The starting design is a nanobody modelled against the bacterial phosphocarrier protein HPr, lying across a largely helical face of it. Every structure and outcome here is a computational prediction, and none comes from an assay.

Target sequence: MHTQKLTVVNPTGLHARPAAEFCKIAGTYQSKISLKRLGENEKEGNGKSVIAVMAMGLPKGCEIEISAEGEDEYAAVEALAELVRGGFGEI

Starting nanobody: QVQLQESGGGLVQPGGSLRLSCAASGFTFIDLSDSWVRQAPEKGLEWVSTIFVRTGSTYYKDSVKGRFTVSRDNAKNTLYLQMNSLKPEDAAQYYCARLVYVRTSGGYGPPVLRGQGTQVTVSS

A model of the two together, with the target as the first chain:
Amino acid sequence: MHTQKLTVVNPTGLHARPAAEFCKIAGTYQSKISLKRLGENEKEGNGKSVIAVMAMGLPKGCEIEISAEGEDEYAAVEALAELVRGGFGEI
Amino acid sequence: QVQLQESGGGLVQPGGSLRLSCAASGFTFIDLSDSWVRQAPEKGLEWVSTIFVRTGSTYYKDSVKGRFTVSRDNAKNTLYLQMNSLKPEDAAQYYCARLVYVRTSGGYGPPVLRGQGTQVTVSS
């Protein structure tokens, strides 16, 4: 299992188009992918499910943890981290 | 409108080597990552290797670590896979795929698995 911690930096957060894009990219990897909101209201959900991701409440400024388990787990986490770090083109 | 063309496959004996190439054309946008995937008969697509363009970081499927090397020639926008110590289980149709950054729309595309691929056959 490989894990990386990040802060959501784009104005929309992981909602609407950013959430859909995150989940679409996550779905191209074979690894199981989970997304965790850190802090006072910790939540965890399937990183490949748009409904689960949007239900977590991941606005700009929240800290998240991307985890993947599988043969491509390092590639999966790095790609998703680059997507989040890049702000989904909103910054 | 990225177009991918794989080449360099062929027939080799176990222990042999091949170098696959993947030429990419069509867009001036920047790749985020480039991957090799393969498909053997009666099996789904299997991830083999990824190189990240910004950092140069490389990742490999466990069964190919130490035998395969992924690399890029950025001037030619060409991806390579050097395959050494080939085994019968490496026989497959090999495809390249890329994840691109689309600056103006602010979105990312999924990996593109297209072209005809290139066949690698390992006979005992």
């Amino acid at each position: 299992m490989h894990t990386q911690k990040l802060t959501v930096v784009n104005p929309t957060g992981l909602h609407a188009r950013p959430a859909a894009e995150f989940c679409k990219i996550a779905g191209t990897y074979q690894s199981k992918i989970s997304l965790k909101r850190l802090g006072e209201n910790e939540k965890e959900g399937n990183g490949k499910s748009v409904i689960a991701v949007m239900a977590m409440g991941l606005p700009k400024g929240c800290e998240i943890e991307i985890s993947a388990e599988g043969e491509d787990e390092y590639a999966a986490v790095e790609a998703l981290a680059e997507l989040v770090r890049g702000g989904f083109g909103e910054i | 409108q990225v177009q991918l063309q794989e080449s360099g496959g062929g027939l080799v004996q176990p222990g042999g080597s091949l170098r696959l190439s993947c030429a990419a054309s069509g867009f001036t946008f920047i790749d985020l990552s480039d991957s090799w995937v393969r498909q053997a008969p009666e099996k789904g697509l299997e991830w083999v290797s990824t190189i990240f363009v910004r950092t140069g970081s490389t990742y490999y499927k466990d069964s190919v670590k130490g035998r395969f090397t992924v690399s890029r020639d950025n001037a030619k926008n060409t991806l390579y896979l050097q395959m050494n110590s080939l085994k019968p289980e490496d026989a497959a149709q090999y495809y390249c795929a890329r994840l691109v950054y689309v600056r103006t729309s602010g979105g990312y595309g999924p990996p593109v698995l297209r072209g005809q691929g290139t066949q690698v056959t390992v006979s005992s």

Numbering runs sequentially along each chain, not by an antibody scheme. In the binder's CDR2, F52 and Y59 rest on the target helix spanning Y74 to A79, and R54 pairs with target E82. CDR1 also reaches that glutamate, while CDR3 meets target I25 and L83. Framework residues W47 and K61 lie against target E71.

What happens with Y to R at position 59, S to F at 105 and G to S at 109? The tyrosine rests on target Y74 and A75, while the other two have no lasting contact. This mutant is predicted to bind worse, and cannot be placed reliably. Losing the ring may be responsible, though no mutation is isolated.

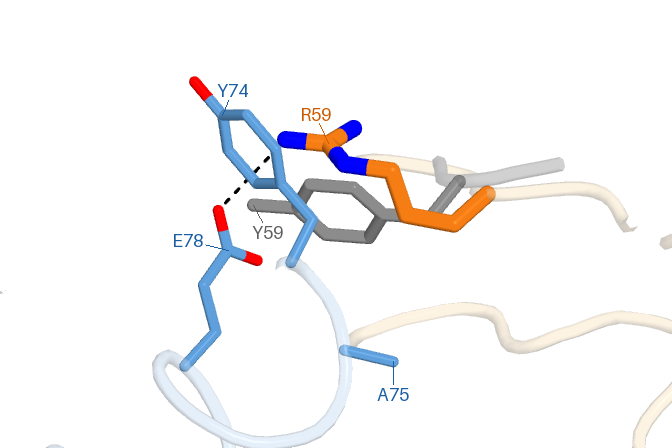
Y to R at position 59 beside target Y74, A75 and E78, with the old side chain gray, the new one orange and target residues blue. Each close-up shows one of several predicted models, with close polar atoms joined by dashes; the discussion ignores those that don't recur across predictions.

How does L to I at position 32 fare with G to S at 109? The CDR1 leucine touches target E82, and the glycine has no regular partner. Computed binding goes up sharply, and this becomes the working design. I32 keeps the contact, while S109 hydrogen-bonds to target E21, plausibly anchoring CDR3. Binder S57 also gains a hydrogen bond to target E78.

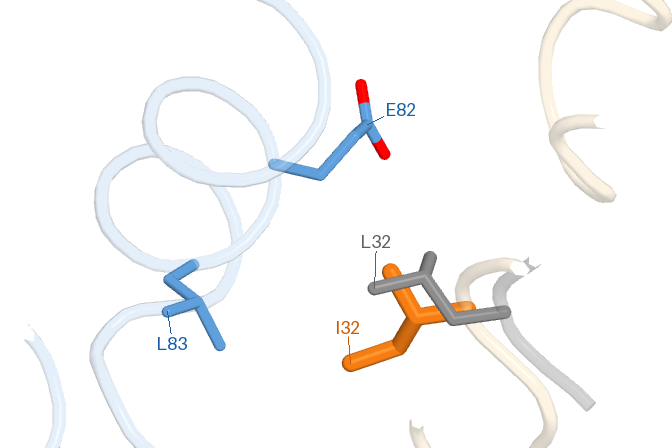
L to I at position 32, near target E82 and L83.

What follows from T to I at position 50, T to Y at 55 and Y to R at 108? T50 grazes target A75, T55 hydrogen-bonds to target E78, and Y108 brushes target R17 and E21. The predicted effect is strongly negative, with no dependable placement. Larger side chains may crowd CDR2 against the helix.

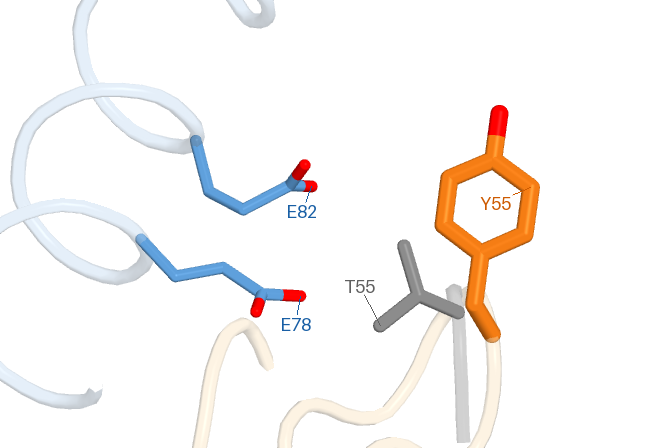
T to Y at position 55, overlaid on the working design's pose near target E78 and E82.

What about Y to F at positions 59 and 101, with S to N at 109? Y59 now hydrogen-bonds to target E78, Y101 leans on target F88, and S109 bonds to target E21. The combination is predicted to impair binding severely, and its pose is uncertain. Phenylalanine lacks the hydroxyl that suits a glutamate, which may matter at 59, but the longer asparagine could also be at fault.

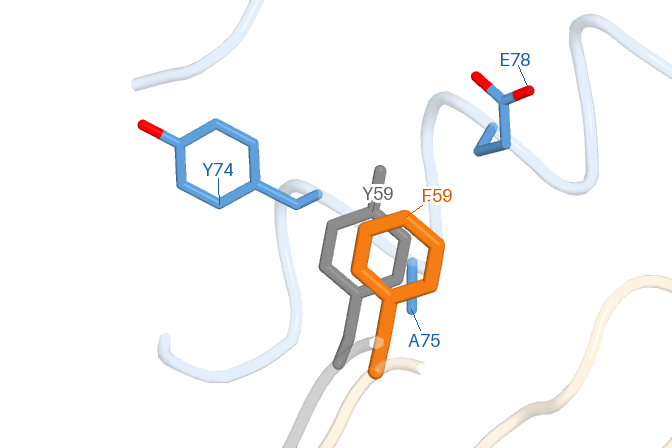
Y to F at position 59, with target Y74, A75 and E78.

How does the interface respond to F to P at position 52 and Y to G at 59? Together these rings cover target Y74, A75, E78 and A79. Computed binding goes down steeply, and no trustworthy pose emerges. Small alanines leave room for rings to lie against a helix, and proline and glycine probably cannot fill that space.

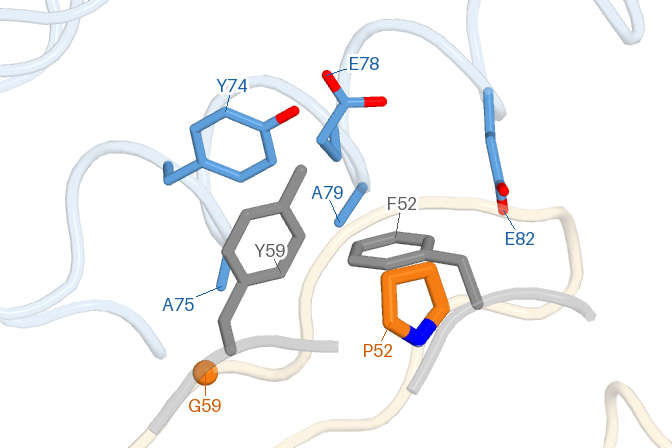
F to P at position 52 and Y to G at 59, facing target Y74, A75, E78 and A79.

What comes of Y to K at both positions 59 and 108? The first tyrosine contacts target Y74, A75 and E78, while the second skims target R17 and E21. The pair is predicted to be very damaging, leaving the pose unresolved. Although lysine could pair with a glutamate, charge seems a poor substitute for the ring's broad surface.

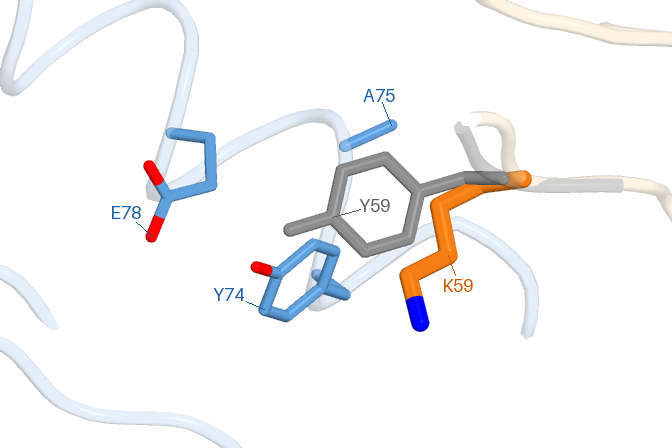
Y to K at position 59, alongside target Y74, A75 and E78.

And Y to E at position 59, with S to T at 109? The old residues hydrogen-bond to target E78 and E21, respectively. This mutant is predicted to bind far worse and finds no convincing position. A carboxylate beside target E78 would likely be repelled, and the threonine's share is unknown.

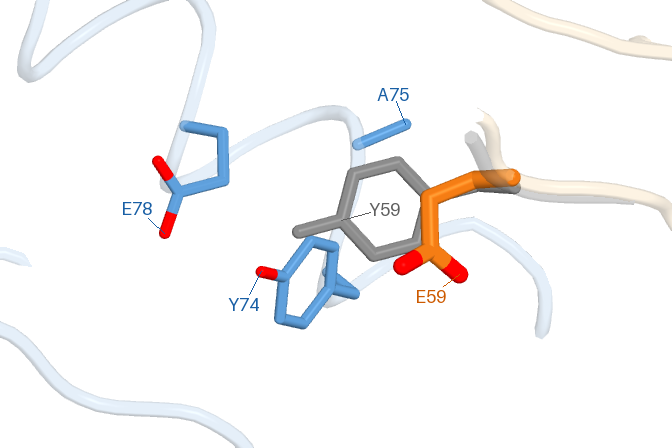
Y to E at position 59, next to target Y74, A75 and E78.

What results from S to H at position 57, Y to L at 101 and P to V at 110? S57 bonds to target E78, Y101 meets target F88, and P110 only grazes target E21 and L83. The set is predicted to improve binding and is carried forward. H57 both bonds to and lies against the glutamate. V110 settles onto target E21 and L83, with a backbone hydrogen bond to target K24. These gains may outweigh the contact lost by L101, which scarcely reaches target G89.

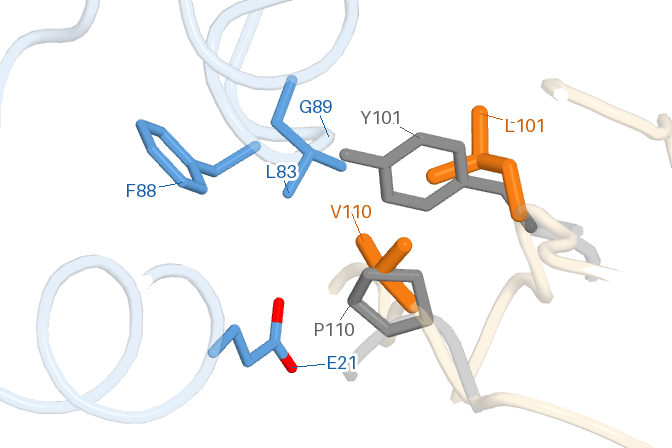
P to V at position 110 and Y to L at 101, among target E21, L83, F88 and G89.

Where do T to S at position 55 and V to P at 110 lead? T55 bonds to target E78, and V110 engages target E21, K24 and L83. Computed binding goes down. S55 keeps its bond, but P110 retains only target E21. Proline, rigid and lacking a backbone NH, is the likelier cause.

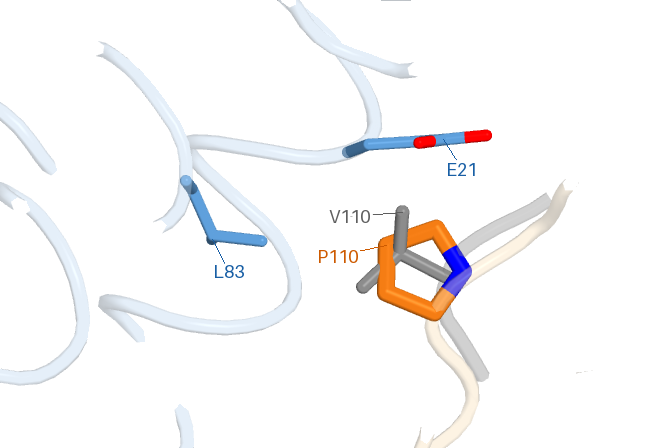
V to P at position 110, by target E21 and L83.

What is the effect of H to F at position 57, with Y to R at 59 and 108? H57 and Y59 bond to target E78, while Y108 contacts target R17 and G89. The mutations are predicted to impair binding greatly, and no reliable pose remains. Replacing two of the glutamate's partners may unseat CDR2, and target R17 might repel an arginine at 108.

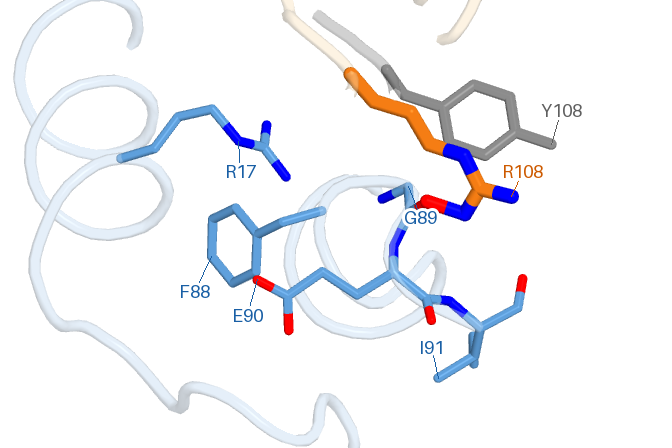
Y to R at position 108, near target R17, F88 and G89.

How do L to Y at position 101 and P to L at 111 perform? The old residues lightly touch target G89 and K24, respectively. The pair is predicted to be advantageous and joins the working design. The restored Y101 lies against target F88 and G89, while L111 remains marginal. That suggests the ring supplies the gain, although removing a proline could also reshape the loop.

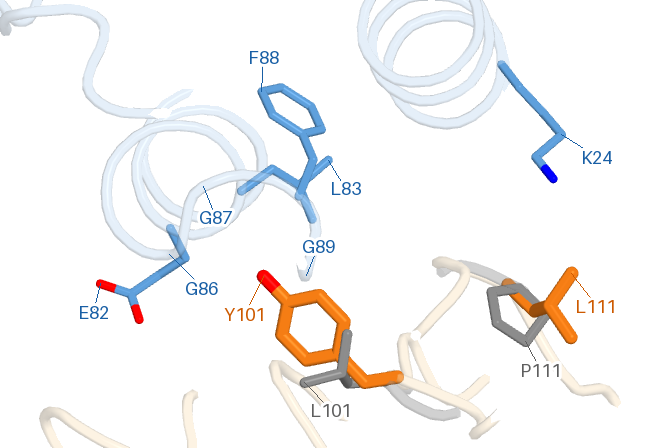
L to Y at position 101 and P to L at 111, with target K24, F88 and G89.

What if the mutations are H to S at position 57 and V to A at 110? H57 bonds to target E78, and V110 now contacts target E21, K24, I25 and L83. They are predicted to be tolerated, with essentially no change, and the working design stays as it is. S57 hardly reaches the glutamate, and A110 keeps only a backbone hydrogen bond to target E21. Perhaps the backbone at 110 matters more than side-chain size.

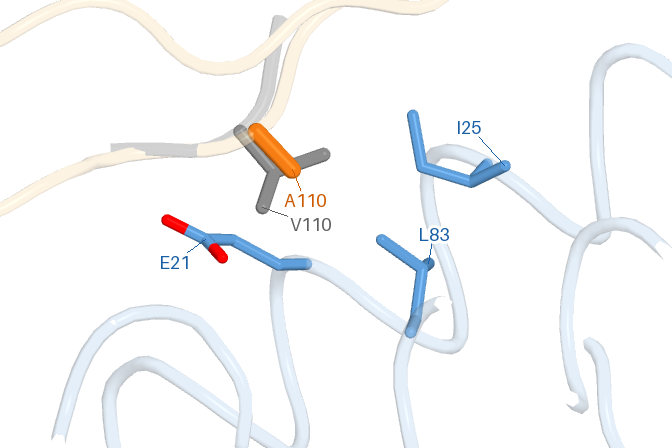
V to A at position 110, beside target E21, I25 and L83.

How does F to H at position 52 turn out with Y to I at 101? F52 spans target A75, E78, A79 and E82, and Y101 covers target F88 and G89. The predicted effect is negative. H52 keeps the glutamates but leaves the alanines, and I101 merely brushes target G89. Reduced nonpolar contact at either site could explain it.

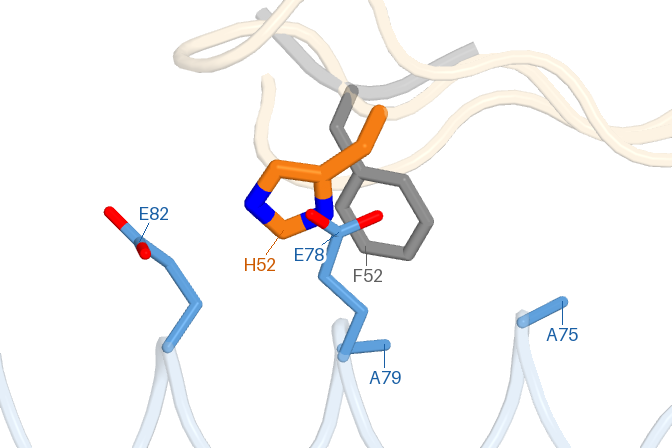
F to H at position 52, facing target A75, E78, A79 and E82.

What do T to I at position 50, T to K at 55 and V to R at 110 produce? The threonines meet target A75 and E78, and the valine sits against target E21, I25 and L83. Computed binding falls a long way, with no credible pose. Each replacement is larger, so crowding is a reasonable guess.

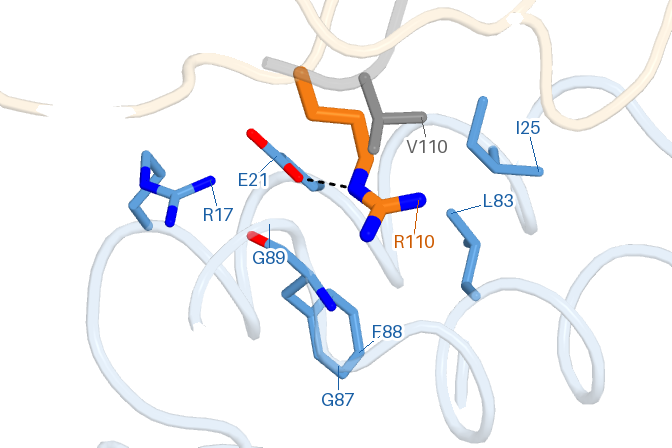
V to R at position 110, amid target E21, I25, L83 and F88.

What about T to S at position 55 and H to K at 57? Both old residues hydrogen-bond to target E78. The mutant is predicted to bind much worse. Neither replacement keeps that bond, and binder Y59 loses its hold on the glutamate too. Since S55 kept its bond in an earlier mutant, the long lysine probably disturbs this cluster despite its complementary charge.

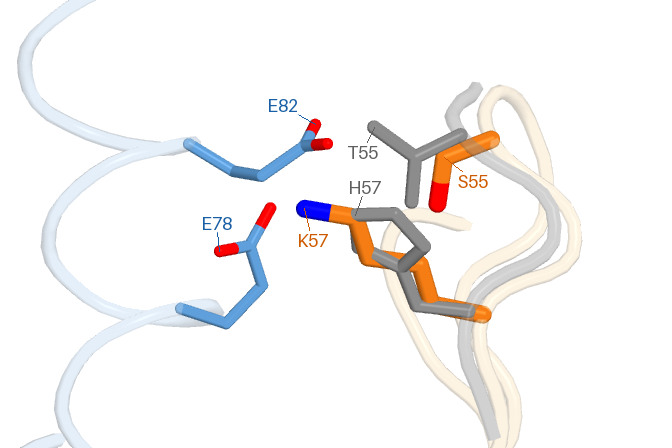
H to K at position 57 and T to S at 55, near target E78 and E82.

How does binding respond to I to K at position 32 and V to R at 110? I32 rests on target E82, and V110 on target E21, I25 and L83. The pair is predicted to be highly damaging. R110 forms a salt bridge with target E21 and reaches target F88, but binder Y101 loses that phenylalanine, and K32 scarcely meets target E82. The new charge pair apparently cannot repay the disrupted packing.

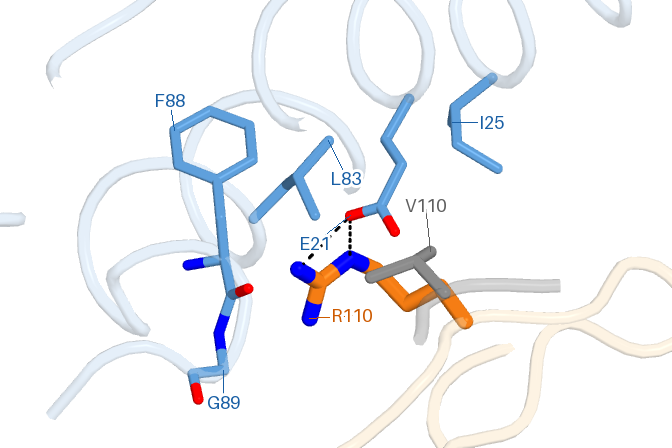
V to R at position 110, with target E21, I25, L83, F88 and G89.

What follows from L to Y at position 99 and Y to L at 101? L99 touches target I25, and Y101 touches target F88 and G89. Computed binding goes down markedly. Y99 keeps its contact and bonds to the backbone of target A79, while L101 has no lasting partner. L101 appeared in an earlier working design, so extra bulk at 99 may contribute to a drop this large.

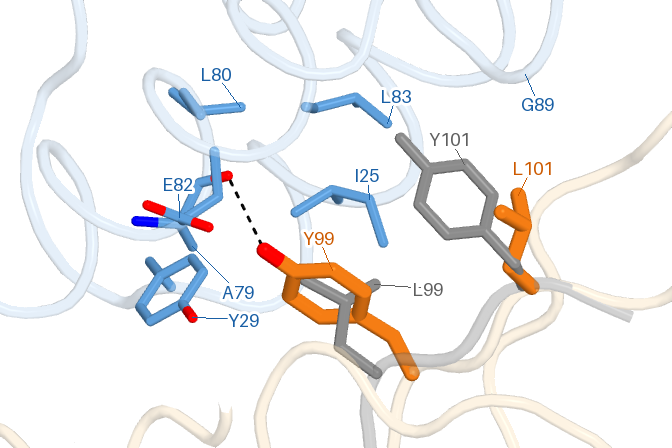
L to Y at position 99 and Y to L at 101, around target I25, A79, L83 and G89.

And L to W at position 99, with S to K at 109? The leucine lies on target I25, and the serine now only skims target R17 and E21. The predicted effect is heavily negative. W99 extends to target T28, K109 stays peripheral, and binder V110 loses its backbone bond to target K24. The large ring may shift CDR3, though the lysine cannot be ruled out.

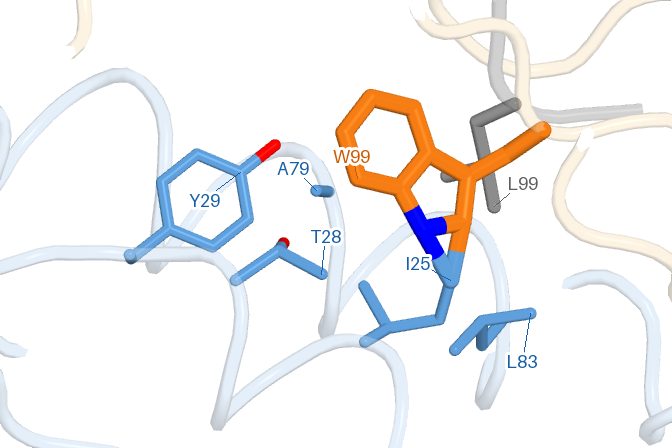
L to W at position 99, near target I25, T28 and Y29.

What happens with F to H at position 52, Y to Q at 101 and L to D at 111? F52 covers target A75, E78, A79 and E82, Y101 meets target F88 and G89, and L111 grazes target K24. The mutations are predicted to impair binding. H52 again leaves the alanines, Q101 makes no consistent contact, and D111 stays at the fringe. Polar replacements seem less suited to the surfaces these rings cover.

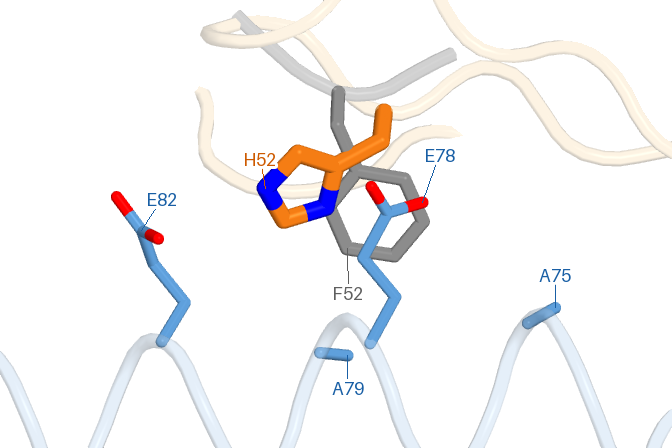
F to H at position 52, beside target A75, E78, A79 and E82.

The best design overall is therefore the working design that gained L to Y at position 101 and P to L at 111. It differs from the start by I32, H57, S109, V110 and L111, and is predicted to bind far better, with a confidently modelled interface.

Final nanobody: QVQLQESGGGLVQPGGSLRLSCAASGFTFIDISDSWVRQAPEKGLEWVSTIFVRTGHTYYKDSVKGRFTVSRDNAKNTLYLQMNSLKPEDAAQYYCARLVYVRTSGGYSVLVLRGQGTQVTVSS

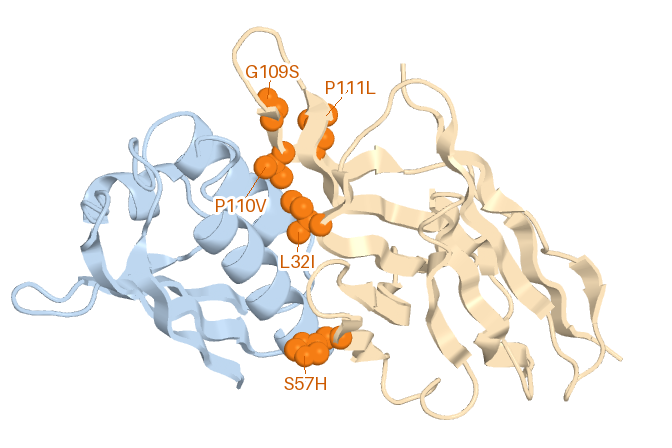
The whole final complex, with the target pale blue, the binder pale orange and side chains that differ from the start as orange spheres.

Because the mutations came in groups, the preferences at single positions are inferences. The predictions favor aromatic F52 and Y59 in the binder, covering the helix around target A75 and A79, with neutral hydrogen-bond donors at 55, 57 and 59 surrounding target E78. Binder I32 and R54 flank this patch at target E82, and W47 and K61 at target E71, though of these only position 32 was varied.

In CDR3, they favor a moderately sized leucine at 99 against target I25, tyrosine at 101 against target F88, and a small serine at 109. Valine or alanine at 110 lets the backbone bond to target E21.

The predictions argue against proline or arginine at 110, extra bulk at 50, 55 or 99, and giving up the rings at 52 and 59. Although this face is rich in glutamate, every mutant that adds lysine or arginine is predicted to bind worse, so close fit and well-placed hydrogen bonds appear to count for more than added positive charge.